Biochemist: The target is a bacterial toxin of the BrnT family, possibly a single domain of it, and the binder is a nanobody.

Target sequence: MKIAGFDWDEGNWPKCGKHGVSRDEIEQVLLGTPAVMPDSTQDEPRMRAIGKTDVGRYAFLVFMLRKKDEKTWLRPISARYMHQKEVSHYENQI

Starting nanobody: DVQLVESGGGLVQPGGSLRLSCVASGFSISRYAVGWVRQAPGKGLEWVSEITFLGVDFYADSVKGRFAISRDNAKNTLYLQMNRLKPEDTAVYYCARGELFYGDIDYAGQGTQVTVSS

Predicted starting complex, target first:
């Protein structure tokens, strides 16, 4: 799947950054190699991901795929840094 | 449709125990952050406990050592074991899906009343 870019508007920004993760960091995580969790329902449009910023800080993101002009866009919904207890747990599983 | 249905509340004396249950439908409880918030009479919502989507559990300081959160993925059910209950634990307890510590509630149930008094 080819991603055309990020879908940002007043509906998701600055709301997506309310927990202190910058827009740049959100994009760094999603453009990297994030671990994307499978959904529990067939119709859930929201996807969940763990990844690192460029400086190596773990973040947990919620995002959607948006189809626009026959292209797929990433629409971030929320983001937070991971608590150290969560980071340790995750790293023990990979 | 996402639903969360709490049960197990009731009247209990100080020092007593209760086990709350929350049956989830419309999603797999093992794949989302889920937990408990409560509302005491005349007060706002207070975060109580949460299992993150990674399966790591957290507790508010006021309940650490007394409450234990757990889940049964086969029954799609979240539990809160409440021990050594105090009058200040009196509240309506809500099961919820979301990043509850951060105040992000996706869905919540209708609540179950817990009353701790002599």
């Amino acid at each position: 799947m080819k991603i055309a870019g990020f879908d940002w508007d007043e509906g998701n920004w600055p709301k997506c950054g309310k927990h202190g993760v910058s827009r740049d960091e959100i994009e760094q995580v999603l453009l990297g190699t994030p671990a994307v969790m499978p959904d529990s329902t067939q119709d859930e449009p929201r996807m969940r991901a763990i990844g690192k910023t460029d400086v190596g800080r773990y973040a947990f993101l919620v995002f959607m795929l948006r189809k626009k002009d026959e292209k797929t866009w990433l629409r971030p919904i929320s983001a937070r840094y991971m608590h150290q207890k969560e980071v340790s747990h995750y790293e023990n599983q990979i | 449709d996402v639903q969360l249905v709490e049960s197990g509340g009731g009247l209990v004396q100080p020092g007593g125990s209760l086990r709350l249950s929350c049956v989830a439908s419309g999603f797999s409880i093992s794949r989302y952050a889920v937990g408990w918030v409560r509302q005491a009479p005349g007060k706002g919502l207070e975060w109580v406990s949460e299992i993150t989507f990674l399966g790591v559990d957290f507790y508010a300081d006021s309940v650490k050592g007394r409450f234990a959160i757990s889940r049964d993925n086969a029954k799609n059910t979240l539990y809160l074991q409440m021990n050594r209950l105090k009058p200040e634990d009196t509240a309506v307890y809500y099961c919820a899906r979301g990043e509850l510590f951060y105040g992000d509630i996706d869905y919540a149930g209708q609540g179950t009343q817990v009353t701790v008094s002599s």

What does the site look like?

Structural biologist: The target's strands contribute Arg48, Phe60 and Arg80, and a helix presents Lys85, Glu86, His89 and Tyr90. Its loops add Lys18, His19, Met37 through Gln42, Glu44, Arg46 and His83. Numbering runs sequentially along each chain, without an antibody scheme. Every structure and outcome here reflects a computational prediction, and none is a laboratory measurement.

Biochemist: Each trial modifies the baseline, meaning the best nanobody so far. What happens with p.Asp106Glu?

Structural biologist: The starting design has no reliable placement on the target, so Asp106 has no contacts to describe. Predicted binding is about the same. The longer acid leaves the placement unresolved and is not kept.

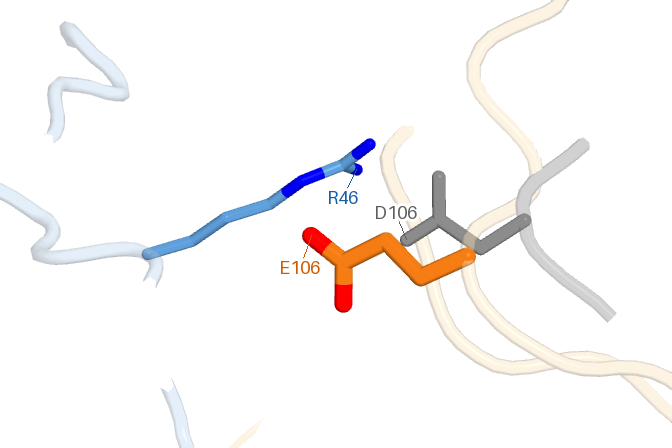
The p.Asp106Glu substitution near target Arg46, with the old side chain gray, the new one orange and target residues blue. In every panel, a dashed line is a polar contact in that particular model; a bond that most other predictions lack is treated as absent in the text.

Biochemist: What about p.Tyr102Phe, which removes a hydroxyl?

Structural biologist: Tyr102 has no dependable partners in the starting design. Predicted binding hardly changes, and the pose stays uncertain, so the baseline stands.

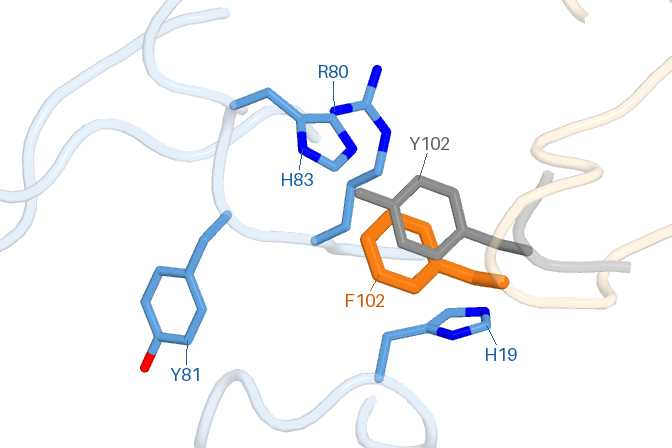
The p.Tyr102Phe substitution with target His19, Arg80, Tyr81 and His83.

Biochemist: And adding a methyl group through p.Ser28Thr?

Structural biologist: What Ser28 touches is likewise unknown. Predicted binding is essentially unchanged, with no trustworthy interface for threonine either. Serine stays.

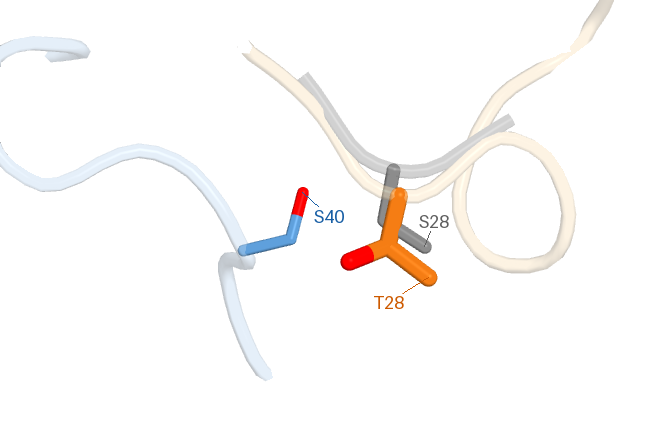
The p.Ser28Thr substitution beside target Ser40.

Biochemist: How does p.Phe53Met fare?

Structural biologist: Phe53 has no assignable contacts, and predicted binding stays level. Swapping the ring for a flexible hydrophobic chain does not settle the pose, so the substitution is dropped.

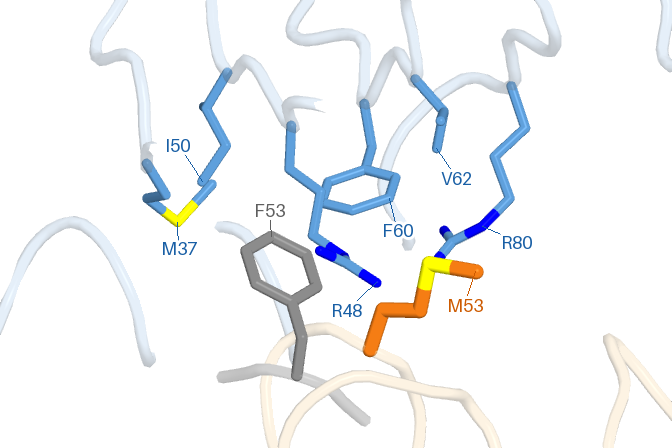
The p.Phe53Met substitution among target Met37, Arg48, Ile50, Phe60, Val62 and Arg80.

Biochemist: The next trial combines p.Phe27Val + p.Tyr32Leu + p.Asp57Ser. What follows?

Structural biologist: None of the original residues can be placed against the target. Predicted binding is weaker, and the baseline holds. Two aromatic rings and a charge are gone, but with neither pose reliable, contacts cannot explain the decline.

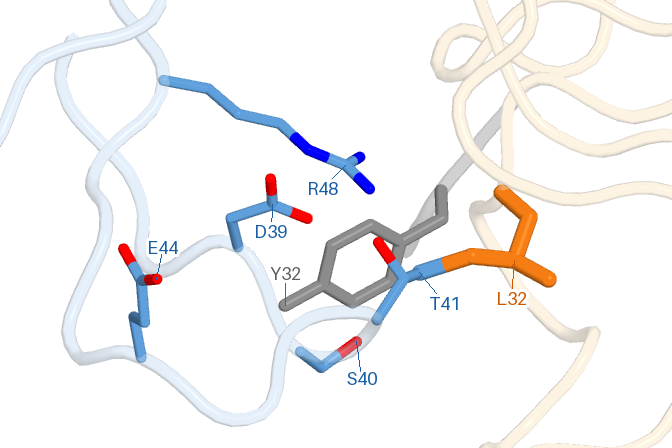
The p.Tyr32Leu substitution with target Asp39, Ser40, Thr41, Glu44 and Arg48.

Biochemist: What of p.Phe27Gln + p.Phe53Arg + p.Tyr102Gln?

Structural biologist: These three aromatics start without defined partners. Predicted binding weakens, so the set is discarded. Their polar replacements give no credible pose either. Losing hydrophobic surface might matter, though no single substitution can be blamed.

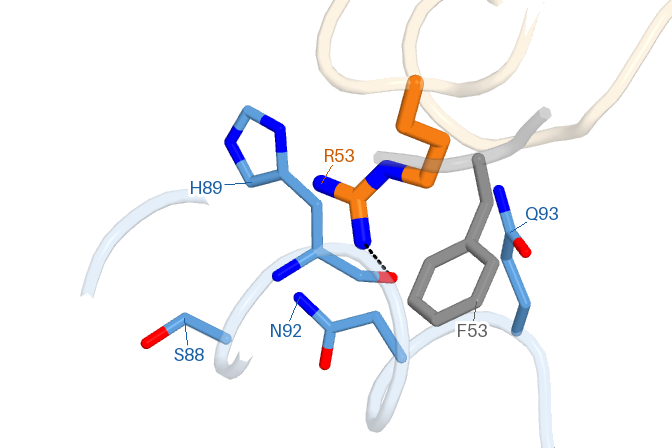
The p.Phe53Arg substitution, with the old binder laid onto the new pose, near target Ser88, His89, Asn92 and Gln93.

Biochemist: And p.Tyr32Gln + p.Phe58Ser + p.Tyr107Gln?

Structural biologist: Again the old contacts are undetermined. The result is weaker predicted binding, and the placement remains too doubtful to say why. The starting design is still the baseline.

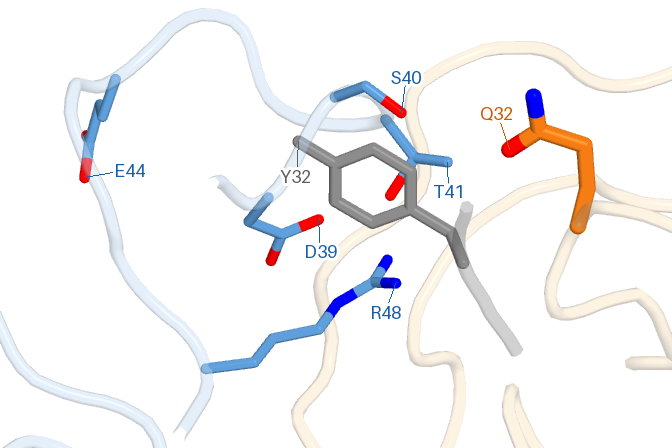
The p.Tyr32Gln substitution with target Asp39, Ser40, Thr41, Glu44 and Arg48.

Biochemist: What does p.Tyr32Gln + p.Leu54Val + p.Asp106Glu do?

Structural biologist: Tyr32, Leu54 and Asp106 have no established contacts beforehand. Predicted binding is far stronger, and this becomes the baseline.

The nanobody now has a defined pose. Its Gln32 hydrogen-bonds to target Asp39 and Ser40, its Val54 rests against target Glu86 and makes a backbone hydrogen bond to His89, and its Glu106 forms a salt bridge with target Arg48. Plausibly the amide suits the polar loop, the compact valine fits against the helix, and the longer acid reaches the arginine. Credit belongs to the combination, since Glu106 alone makes no difference and Gln32 also appears in a set that fares worse.

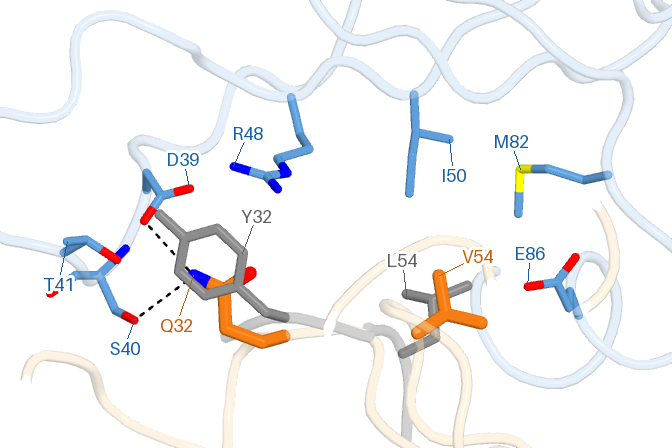
The p.Leu54Val + p.Tyr32Gln substitutions with target Asp39, Ser40, Thr41, Arg48, Ile50, Met82 and Glu86.

Biochemist: On that baseline, what comes of p.Phe53Ile?

Structural biologist: Phe53 lies against target Met37, Arg48 and Phe60. With isoleucine, predicted binding is stronger, and the substitution is carried forward.

Ile53 keeps the contacts with target Met37 and Phe60 but leaves Arg48. Elsewhere, binder Arg31 gains packing against target Pro38, binder Arg97 switches its salt bridge from target Asp39 to Glu44, and binder Gln32 loses its hydrogen bond to target Ser40. A smaller, branched side chain may fit this hydrophobic patch better and let the neighboring loops resettle.

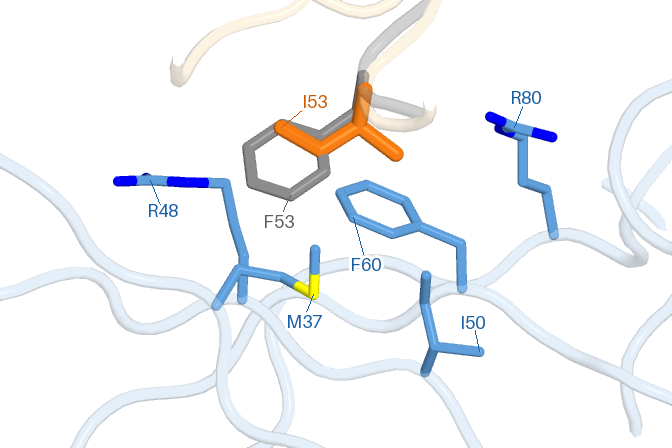
The p.Phe53Ile substitution among target Met37, Arg48, Ile50, Phe60 and Arg80.

Biochemist: How does p.Tyr102Phe behave in this background?

Structural biologist: Tyr102 now sits against target His19 and Arg80. Removing its hydroxyl makes predicted binding weaker, so tyrosine stays.

Phe102 touches the same partners, but other contacts disappear: binder Phe27 against target Thr41, the backbone hydrogen bond between binder Ser28 and target Ser40, and binder Gln32's hydrogen bond to target Asp39. The hydroxyl may help maintain the overall orientation, which could explain why its removal is neutral in a design without a settled pose.

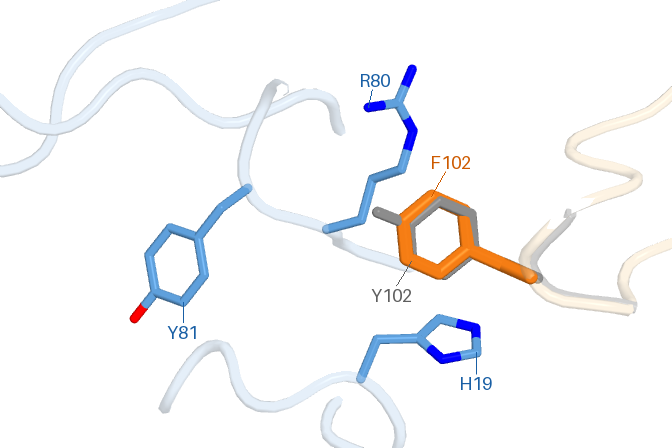
The p.Tyr102Phe substitution with target His19, Arg80 and Tyr81.

Biochemist: What about p.Gly26His?

Structural biologist: Gly26 only grazes target Ser40, Thr41 and Gln42. Predicted binding comes out weaker, and glycine is retained. His26 merely brushes target Thr41, so the contacts explain little. Perhaps the binder loop needs glycine's backbone freedom.

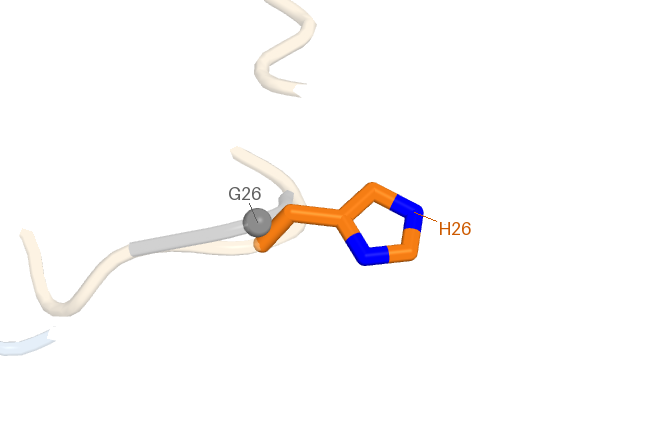
The p.Gly26His substitution, with no target residue close enough to be drawn.

Biochemist: And p.Ile53Tyr?

Structural biologist: Ile53 contacts target Met37 and Phe60. Tyrosine gives weaker predicted binding, leaving the baseline as it is.

Tyr53 keeps both partners and adds target Arg48, just as phenylalanine does. Meanwhile binder Arg31 loses its packing with target Pro38, binder Arg97 its salt bridge with target Glu44, and binder Asp104 its hydrogen bond to target His19. Both aromatics fare worse than isoleucine, suggesting that a bulky ring here gains local contact at the expense of the wider interface.

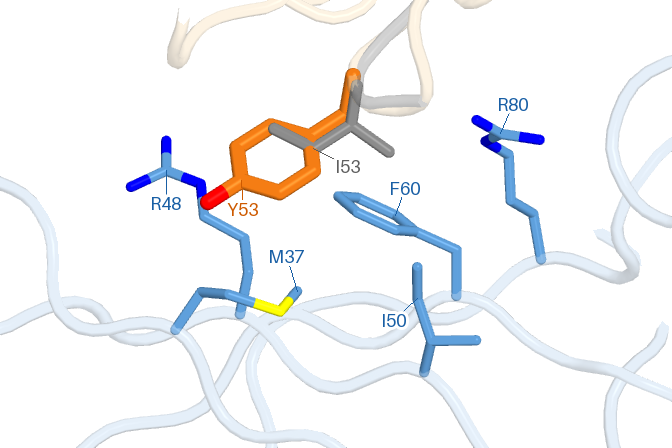
The p.Ile53Tyr substitution among target Met37, Arg48, Ile50, Phe60 and Arg80.

Biochemist: What is the effect of p.Tyr102Leu?

Structural biologist: The tyrosine leans on target His19 and Arg80. Predicted binding is weaker with leucine, which is not adopted. Leu102 reaches the same residues, so the contacts offer no clear cause. Since phenylalanine also falls short in this background, the site seems to prefer the complete phenol, ring and hydroxyl together.

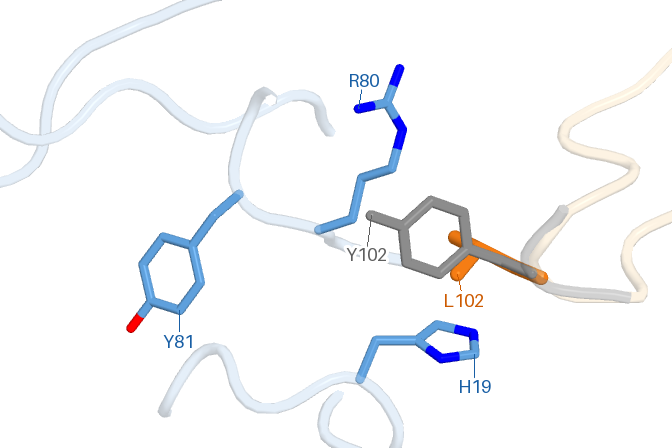
The p.Tyr102Leu substitution with target His19, Arg80 and Tyr81.

Biochemist: How about p.Ile53Phe + p.Val54Leu + p.Glu106Asp?

Structural biologist: In the baseline, Ile53 touches target Met37 and Phe60, Val54 meets target Glu86 and Tyr90 and has a backbone hydrogen bond to His89, and Glu106 lies along target Arg46. Predicted binding becomes far weaker, and the set is rejected.

The nanobody no longer has a reliable placement. This variant is the starting sequence with only Gln32 changed, so that glutamine alone is insufficient. The pose probably depends on some combination of Ile53, Val54 and Glu106, whose shares this trial cannot separate.

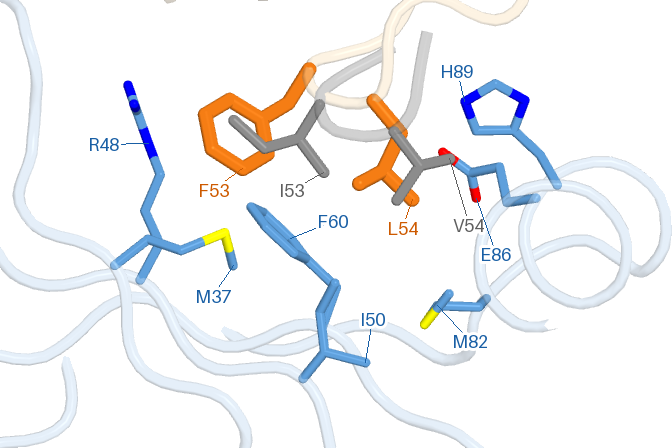
The p.Val54Leu + p.Ile53Phe substitutions with target Met37, Arg48, Ile50, Phe60, Met82, Glu86 and His89.

Biochemist: What does the charge reversal p.Arg31Glu bring?

Structural biologist: Arg31 rests against target Pro38. Predicted binding is stronger, and Glu31 joins the baseline.

The glutamate packs along target Pro38, Asp39 and Ser40, hydrogen-bonding to both the backbone and side chain of Ser40. It does bring a negative charge close to target Asp39. Binder Ser28 also loses its backbone hydrogen bond with target Ser40, and binder Ile53 loses contact with target Met37. A carboxylate accepts hydrogen bonds well, and those new bonds probably outweigh the costs.

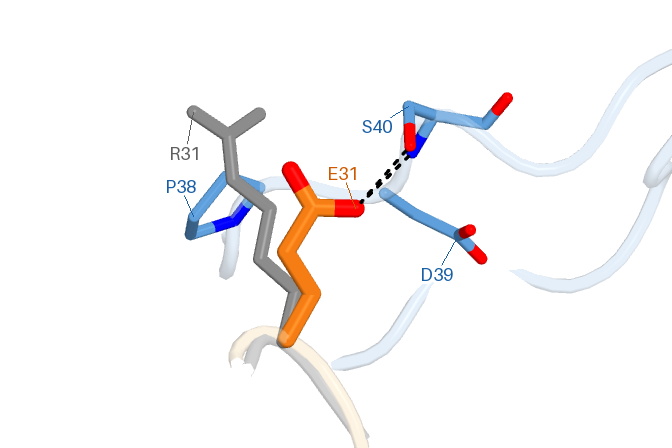
The p.Arg31Glu substitution beside target Pro38, Asp39 and Ser40.

Biochemist: And shortening an acid with p.Glu99Asp?

Structural biologist: Glu99 lies against target Phe60 and Arg80 and forms a salt bridge with that arginine. Predicted binding is about the same, so glutamate remains. Asp99 preserves those interactions, while binder Ile53 regains target Met37 and binder Asp104 loses its hydrogen bond to target His19. Charge seems to matter more than length here, although only acids are compared.

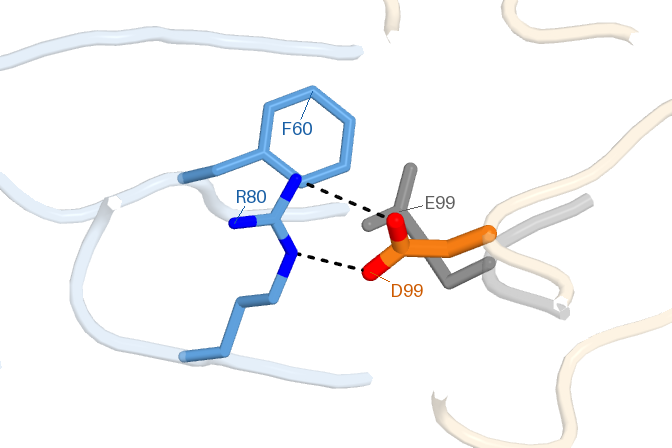
The p.Glu99Asp substitution with target Phe60 and Arg80.

Biochemist: Which design comes out best overall?

Structural biologist: The one carrying p.Arg31Glu + p.Tyr32Gln + p.Phe53Ile + p.Leu54Val + p.Asp106Glu. Its predicted binding is far stronger than the starting nanobody's, and its interface is modelled with confidence.

Final nanobody: DVQLVESGGGLVQPGGSLRLSCVASGFSISEQAVGWVRQAPGKGLEWVSEITIVGVDFYADSVKGRFAISRDNAKNTLYLQMNRLKPEDTAVYYCARGELFYGDIEYAGQGTQVTVSS

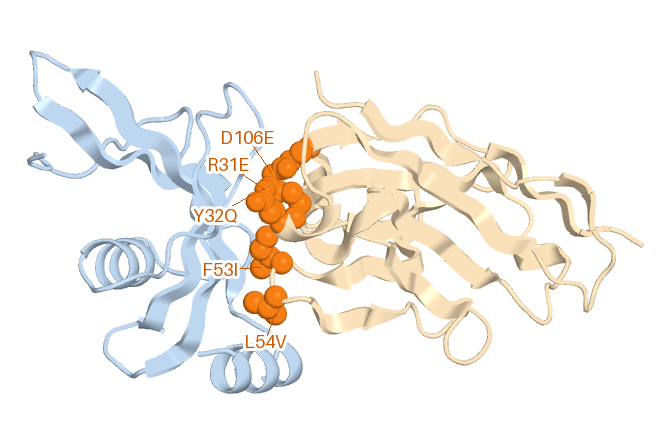
The whole final complex, with the target pale blue, the binder pale orange and side chains that differ from the start as orange spheres.

Biochemist: So what does this target want from a binder?

Structural biologist: The predictions favor hydrogen-bonding side chains at binder positions 31 and 32, with glutamate engaging target Ser40 and glutamine engaging target Asp39. Nearby, binder Phe27 covers target Thr41, and binder Arg97 pairs with target Glu44 despite the proximity of target Arg46 and Arg48.

They also favor compact, branched hydrophobic residues: binder Ile53 on target Phe60, and binder Val54 on the helix around target Glu86, which binder Thr52, Val56 and Phe58 also contact. Acids meet the target's basic residues, with binder Glu106 at Arg48, binder Asp104 at Lys18, and either glutamate or aspartate at binder position 99 at Arg80. Binder Tyr102 is preferred against target His19 and Arg80.

On the binder, the predictions argue against an aromatic ring at 53, phenylalanine or leucine at 102, histidine in place of Gly26, and restoring Phe53, Leu54 and Asp106 together. A substitution that keeps its own contacts can still cost others across the modelled interface.